Scientist: The target is a bacterial peptidase S24/S26A/S26B/S26C domain-containing protein: MSKNRKEEVLRGREAYKARLASGQHVKFREKGNSMVPKIYSNQECEYAPVTDADQVQKGDIVWCKVRGSHFTHLVTGKKQEGGRWLFQISNNKGHVNGWVGIENVFARVVAIEGRPV

The starting antibody Fv, with its heavy (HC) and light (LC) chains each numbered sequentially, is: VH: QVQLVQSGAEVKKPGASVKVSCKASGYTFTKLPMNWVRQAPGQGLEWMGWIDPLFGDTDYAQKVQGRVTMTADTSTSTAYMDLRSLRSDDTAVYYCARLADDDADDGLAVWGQGTTVTVSS VL: DIVMTQTPLSLSVTPGQPASISCKSSQSLLDNFGINLLYWYLQKPGQPPQLLIYEASNQASGVPDRFSGSGSGTDFTLKISRVEAEDVGIYYCMQKLDLRYTFGQGTKVEIK

Predicted starting complex, target first:
Amino acid sequence: MSKNRKEEVLRGREAYKARLASGQHVKFREKGNSMVPKIYSNQECEYAPVTDADQVQKGDIVWCKVRGSHFTHLVTGKKQEGGRWLFQISNNKGHVNGWVGIENVFARVVAIEGRPV
Amino acid sequence: QVQLVQSGAEVKKPGASVKVSCKASGYTFTKLPMNWVRQAPGQGLEWMGWIDPLFGDTDYAQKVQGRVTMTADTSTSTAYMDLRSLRSDDTAVYYCARLADDDADDGLAVWGQGTTVTVSS
Amino acid sequence: DIVMTQTPLSLSVTPGQPASISCKSSQSLLDNFGINLLYWYLQKPGQPPQLLIYEASNQASGVPDRFSGSGSGTDFTLKISRVEAEDVGIYYCMQKLDLRYTFGQGTKVEIK
């Protein structure tokens, strides 16, 4: 195995994407404070895969990619443009990160510390 | 073949404005934001902000908030950075830069050649 | 904004010897999966910056194996196992947390 592939940041992120793509849930502990007080750092979150836009609504917390960065953040808007669904992503402190399509929404948080959301 | 080609060098007087262009090719222009980074002579890199070409949203570094406007023209695949009320300490090389289009390699990986802006009385 | 502090600001190295550059952030750079959003760049004289290391420890495409990154949270290190003449320039760390990027001050690397 080449040295470049051993350090795949991928082991966490890509392994989780692969499990989600197979329909499985993933669990991990959230870091940082961007979602306080909904999620505190080190709380365990369970993520369900997102396979279509109907599974994502305003108020949901999603793992997504916005402008090249990954977030576990809040859906603060949902709209349809040109036949595709778009989702506005924001932290829980009022900062809007931007709009993304469904292809950049990987999972939805369904439990925090074992408590369904 | 992804390329970012910037407009040529500018000489300005204090109080004027400058508008630097960055023409993108080799990818879908609206897919990724365009970042602007400057470097004063003998100084380090300073991020100025980004523009989302799809929606026109921007976020600016606090230091330039109020003096900078970033725009994008999707019909020409060109991003612009307009800096107003120029001061001598705005003398710098201005770069446009884009993130890698790769889930694994996600740094600012594509850079324009730079545009020298000189502000002198 | 997140402050990035590099040490040293200048290095003079005998060819073939190792070099090490430290970068410290004012906040943890870990994302929600424990991935460090820390990047290393080399700016050679007269050129735009070139990405060397992404996400703290991964070599960018085409980067020689002598460059390695390590660290987590707030403390990060770039190592060059054997400095070559082509490695001269200014090295920067950058953070990408919060979509508001900041760079360290830079470390100038020269050959003795």

Colleague: All structures and binding changes here are computational predictions, not observations.

Scientist: Suppose HC D102E, LC D31W and LC N32H are present. Is this a poorer binder?

Colleague: Yes, it is predicted to be poorer. LC Asp31 forms a salt bridge with target Arg13, which tryptophan cannot replace. LC Asn32 lies against target Phe28 and hydrogen-bonds to Thr72, while HC Asp102 only grazes target Lys65. The candidate has no reliable pose, so its contacts are unknown. The starting antibody remains the working design.

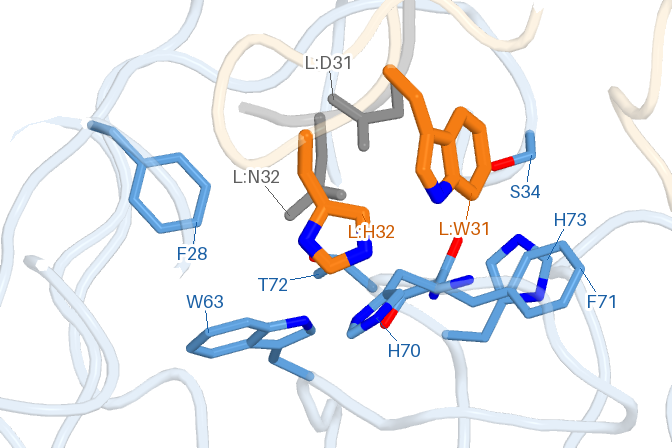
LC N32H and D31W are overlaid on the earlier pose near target Phe28 and Thr72, with old side chains gray, new ones orange and target residues blue. Throughout, dashed lines are the polar contacts of just the one model drawn; the text goes by what most predictions agree on, which may be fewer bonds.

Scientist: What is the expected affinity change for HC D52N, HC D106E and LC N58L?

Colleague: A decrease is expected. HC Asp52 pairs with target Arg67, while the other two positions make no lasting contact. Losing that charge may be the cause, though the new pose is uncertain.

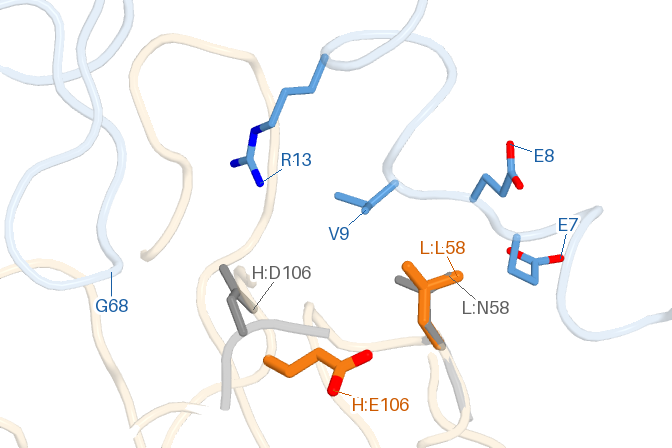
LC N58L and HC D106E are overlaid on the earlier pose with target Val9 and Arg13.

Scientist: Can LC N32Y, F33M and E55D be regarded as beneficial?

Colleague: No, they are predicted to be detrimental. LC Phe33 nestles among target Tyr16, Phe28 and Trp63, and LC Glu55 pairs with target Arg13. With no dependable pose, I can only infer that methionine suits that aromatic patch less well, aspartate falls short, or tyrosine crowds the LC Asn32 site.

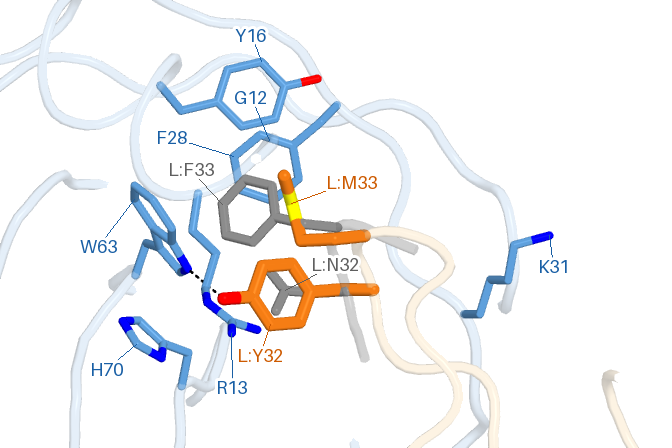
LC N32Y and F33M appear with target Tyr16, Phe28 and Trp63.

Scientist: So if I introduce HC F55N, HC D102Y and LC S57N, does binding go down?

Colleague: Yes, predicted binding drops. HC Phe55 covers target Leu86 and Trp99, while the other two positions make little or no contact. The new contacts are unresolved, but a small polar asparagine probably covers that hydrophobic surface poorly.

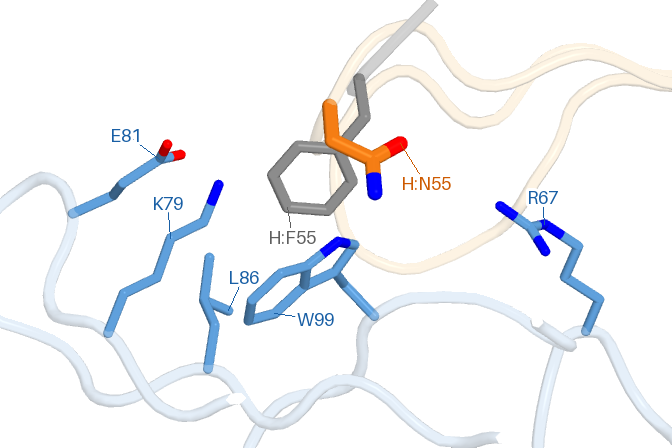
HC F55N appears with target Leu86 and Trp99.

Scientist: Do LC N32E, F33Y and K96P leave binding intact?

Colleague: No, they impair modelled binding, and no clear pose emerges. LC Lys96 hydrogen-bonds to the backbone of target Gly68, and proline has no donor to offer. Altering both binder residues beside target Phe28 could also contribute.

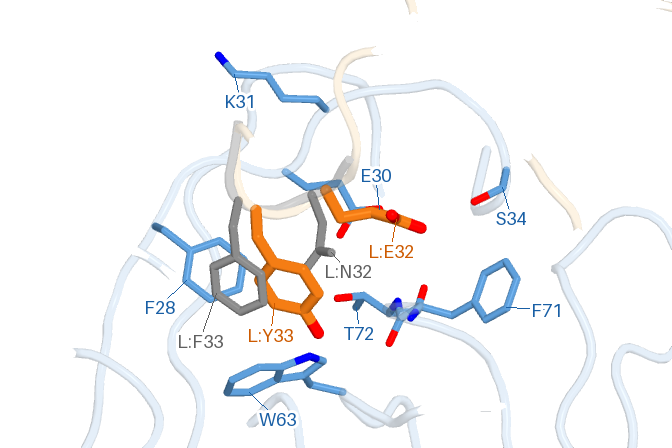
LC F33Y and N32E are overlaid on the earlier pose near target Phe28, Trp63 and Thr72.

Scientist: Suppose the candidate carries HC P33A, HC A104D and LC N32S. Is it poorer?

Colleague: Yes, by prediction. HC Pro33 rests against target Arg67, and alanine offers less surface. HC Ala104 brushes target Leu10, where a charge may be unwelcome, and serine shortens LC Asn32's reach toward target Thr72. Without a trustworthy pose, the cause stays open.

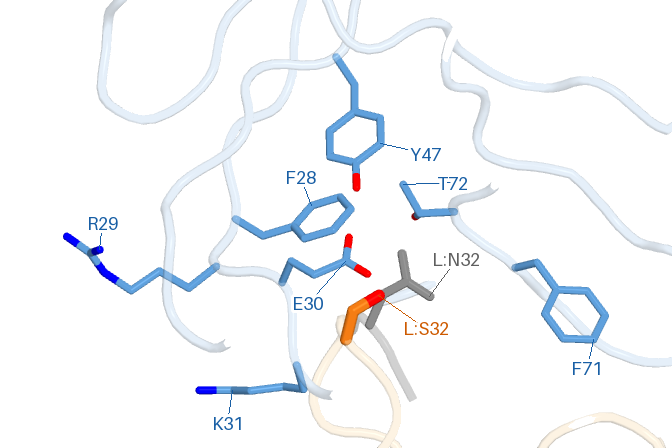
LC N32S is overlaid on the earlier pose near target Phe28, Arg29 and Thr72.

Scientist: What affinity change is expected from HC D52E with LC N32L and F33W?

Colleague: A predicted decrease. Leucine's side chain cannot hydrogen-bond to target Thr72, tryptophan may overfill the aromatic patch, and glutamate lengthens the partner of target Arg67. These are possibilities only, since the placement is uncertain.

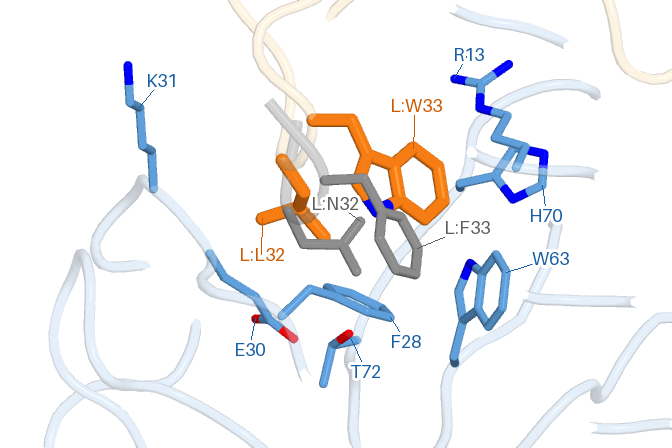
LC N32L and F33W appear with target Phe28, Trp63 and Thr72.

Scientist: Are HC D52N, LC N32L and LC Y101N beneficial?

Colleague: No, they are computed to be detrimental. They remove a charge facing target Arg67 and a polar group facing target Thr72, while LC Tyr101 only skims that arginine. Those polar losses may matter, but there is no firm pose to check.

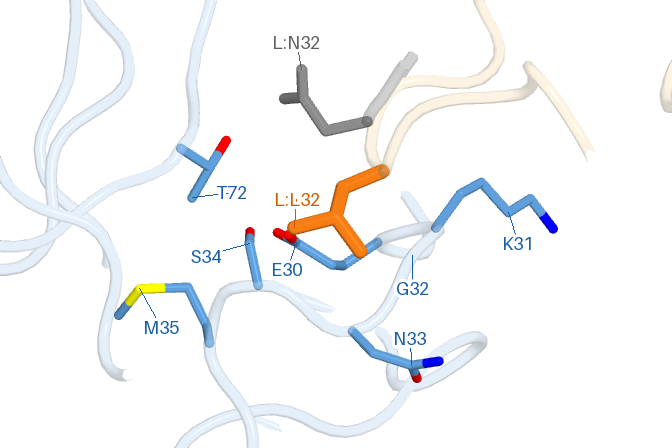
LC N32L is overlaid on the earlier pose near target Glu30 and Thr72.

Scientist: If I introduce HC W50N, HC F55Y and LC N32S, does binding go down?

Colleague: No, predicted binding rises greatly, and this becomes the working design. HC Asn50 hydrogen-bonds to target Arg67, where tryptophan simply lay against it. HC Tyr55 still covers target Leu86 and Trp99, and adds contact with Val100 and a hydrogen bond to Arg84. LC Ser32 trades target Phe28 and Thr72 for Glu30 and a hydrogen bond to the Arg29 backbone.

The pose shifts too. Target Arg67 pairs with HC Asp59 instead of HC Asp52 and Asp57, and HC Asp57 bonds to the backbone of target Trp99. No single mutation can take the credit, and LC N32S also appears in an earlier losing candidate.

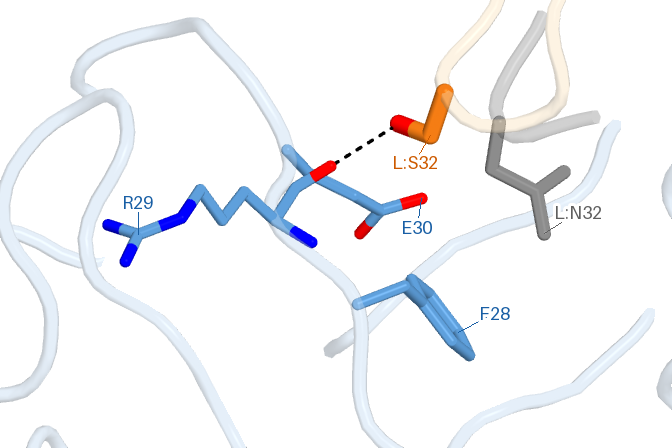
LC N32S appears with target Phe28, Arg29 and Glu30, with the old binder overlaid on the new pose.

Scientist: Do HC D52S, LC D31E and LC Y54G leave binding intact?

Colleague: Yes, predicted binding is essentially untouched, and the working design stays. HC Ser52 touches target Arg67 as aspartate does, probably at little cost because that salt bridge is already gone. LC residue 31 still grazes target Arg13, and LC residue 54 has no stable contact either way.

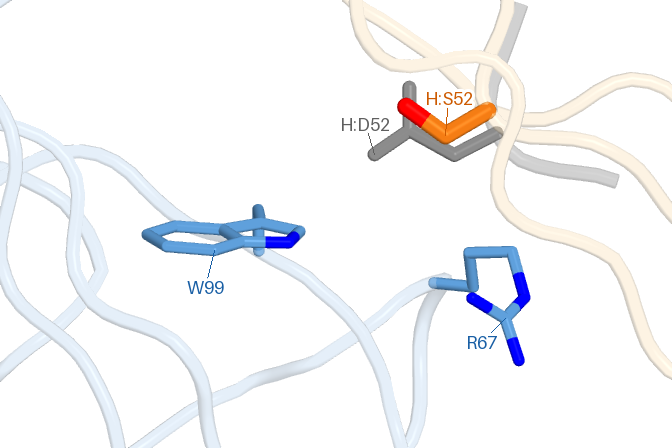
HC D52S appears with target Arg67 and Trp99.

Scientist: Suppose HC P33A, HC D106G and LC Q59R are present. Is the binder poorer?

Colleague: Yes, it is modelled as poorer. HC Ala33 still meets target Arg67, and the other positions lack stable contacts before and after, so the contacts don't explain the loss.

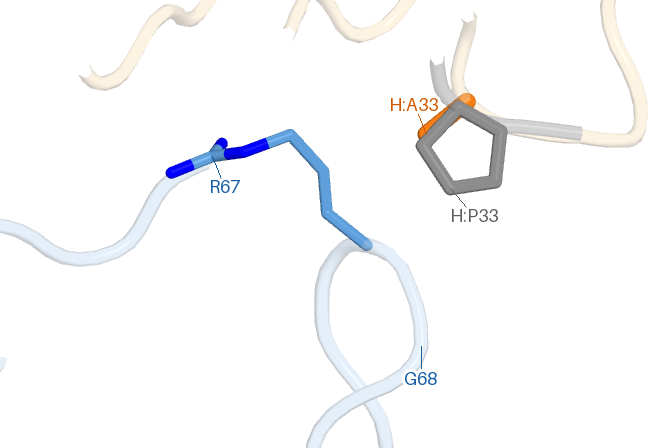
HC P33A appears with target Arg67 and Gly68.

Scientist: What is the expected change for HC P33D, Y55Q and D103E?

Colleague: A large decrease in predicted affinity. HC Gln55 keeps target Leu86 but loses Trp99, Val100 and the Arg84 hydrogen bond, suggesting that polarity cannot substitute for the ring. HC Asp33 touches target Arg67 without forming a salt bridge, and HC Glu103 stays near the like charge of target Glu14. Either may share the blame.

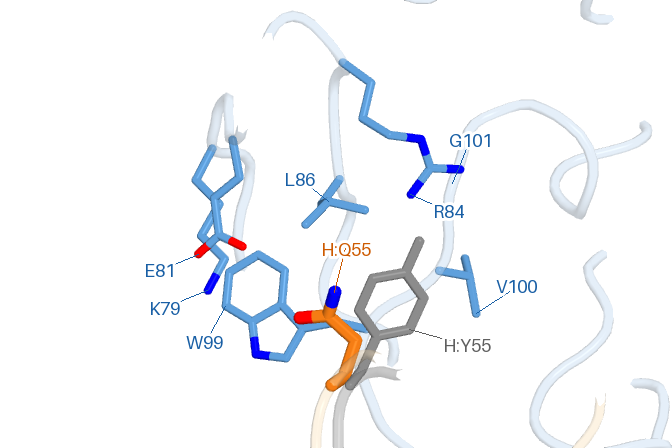
HC Y55Q appears with target Arg84, Leu86 and Trp99.

Scientist: Can HC D52E, HC T58Q and LC D31E be regarded as beneficial?

Colleague: Yes, they are predicted to be beneficial, and they join the working design. The effect looks indirect, because HC Glu52 loosens its contact with target Arg67, while HC Gln58 and LC Glu31 remain marginal. Elsewhere, HC Tyr55 gains contact with target Gly101 and a hydrogen bond to Glu103, and HC Asp57 regains its salt bridge with target Arg67.

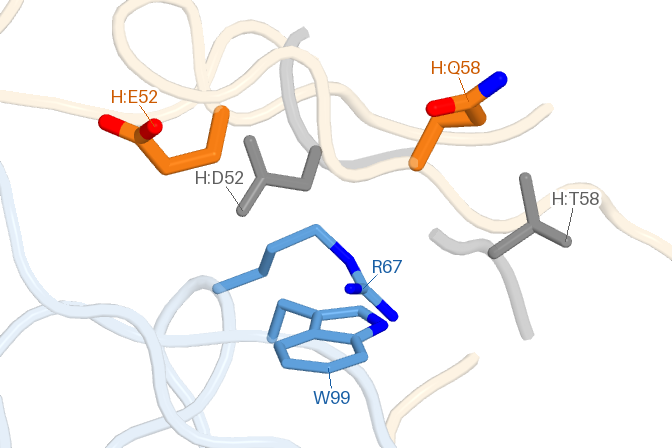
HC D52E and T58Q appear with target Arg67 and Trp99.

Scientist: So with HC L32H, HC N50W and LC G34D, does binding go down?

Colleague: Yes, predicted binding drops sharply. Of the three replaced residues, only HC Asn50 steadily engages the target, hydrogen-bonding to Arg67. Restoring the bulky tryptophan may disrupt that fit, though the candidate cannot be placed reliably.

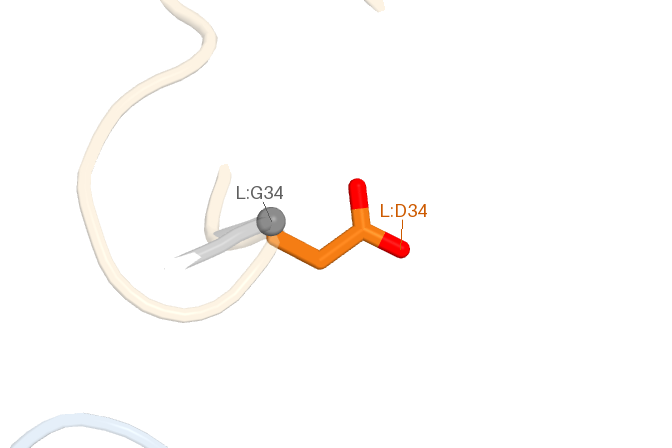
LC G34D is overlaid on the earlier pose, with no target residue close enough to draw.

Scientist: Do HC N50W, HC A104D and LC L99N leave binding intact?

Colleague: No, they severely impair modelled binding, and the pose is again unresolved. Besides HC Asn50, the candidate gives up LC Leu99, which sits against target Val66, Phe71 and Asn97. HC Ala104 only brushes target Arg5, Arg11 and Glu14. Two large losses cast suspicion on HC N50W without isolating it.

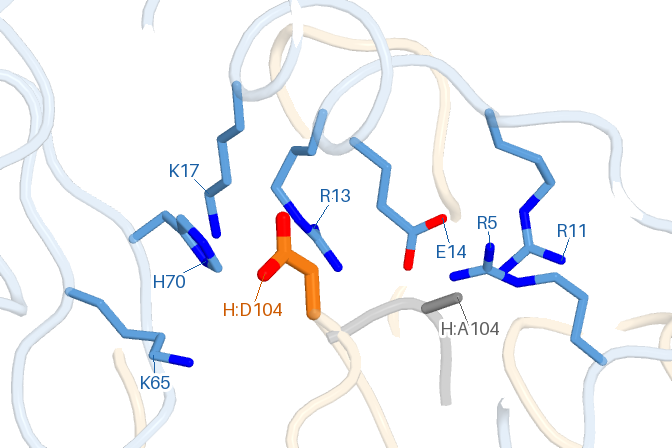
HC A104D is overlaid on the earlier pose near target Arg5, Arg11 and Glu14.

Scientist: Suppose I make HC Y55F, HC D102N and LC Y54W. Is that a poorer binder?

Colleague: Yes, far poorer in the prediction. HC Phe55 covers target Leu86 and Trp99 but lacks the hydrogen bonds to Arg84 and Glu103, which suggests the hydroxyl matters. However, LC Trp54 also loses tyrosine's contact with target Asn4. HC residue 102 stays peripheral.

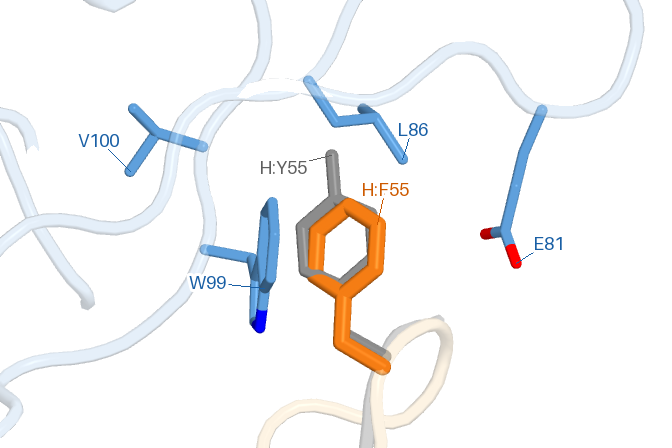
HC Y55F appears with target Leu86 and Trp99, with the old binder overlaid on the new pose.

Scientist: What affinity change is expected for HC D103Q, D105L and V110Q?

Colleague: A decrease is predicted. In the working design, HC Asp103 forms salt bridges with target Lys17 and Lys65, whereas neutral glutamine merely grazes target Glu14. That is the likeliest cause, since HC Asp105 has only a faint contact to lose and HC Val110 no stable one.

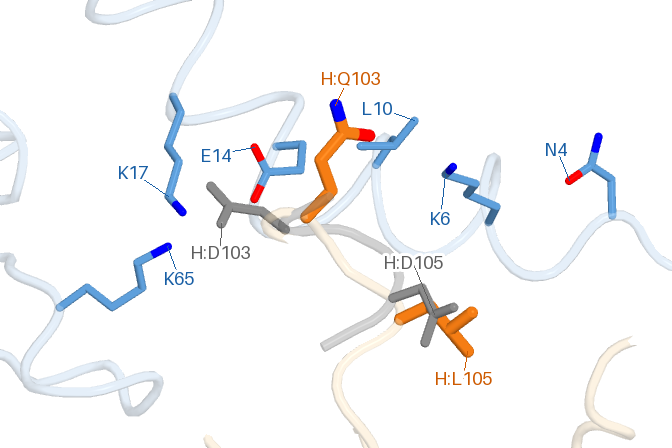
HC D103Q and D105L appear with target Asn4, Lys17 and Lys65.

Scientist: Which design comes out best overall?

Colleague: The one carrying HC W50N, D52E, F55Y and T58Q with LC D31E and N32S. It is predicted to bind far better than the start, with moderate confidence in its interface: VH: QVQLVQSGAEVKKPGASVKVSCKASGYTFTKLPMNWVRQAPGQGLEWMGNIEPLYGDQDYAQKVQGRVTMTADTSTSTAYMDLRSLRSDDTAVYYCARLADDDADDGLAVWGQGTTVTVSS VL: DIVMTQTPLSLSVTPGQPASISCKSSQSLLESFGINLLYWYLQKPGQPPQLLIYEASNQASGVPDRFSGSGSGTDFTLKISRVEAEDVGIYYCMQKLDLRYTFGQGTKVEIK

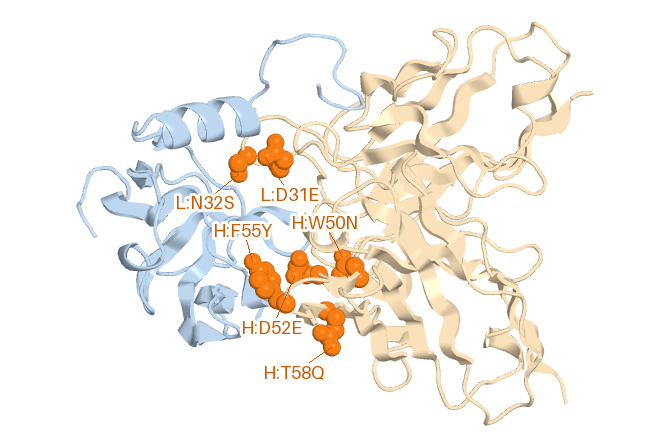
The final complex shows the target in pale blue, the binder in pale orange and side chains that differ from the start as orange spheres.

Scientist: What does this target want from a binder?

Colleague: The predictions favor surrounding target Arg67 with HC Pro33, a compact hydrogen-bonding HC Asn50 and an acidic HC Asp57. They favor tyrosine at HC 55, which both covers target Leu86 and bonds to Arg84 and Glu103. LC Phe33 supplies a ring for the target's aromatic patch, LC Leu99 a hydrophobic partner for target Val66 and Phe71, and LC Ser32 a small polar partner for the target backbone. Acids at HC 103, HC 106 and LC 55 meet the target's lysines and arginines.

They disfavor bulk at HC 50, losing the ring or hydroxyl at HC 55, neutralizing HC 103 and replacing LC Phe33. Every candidate combines mutations, so each of these preferences remains an inference.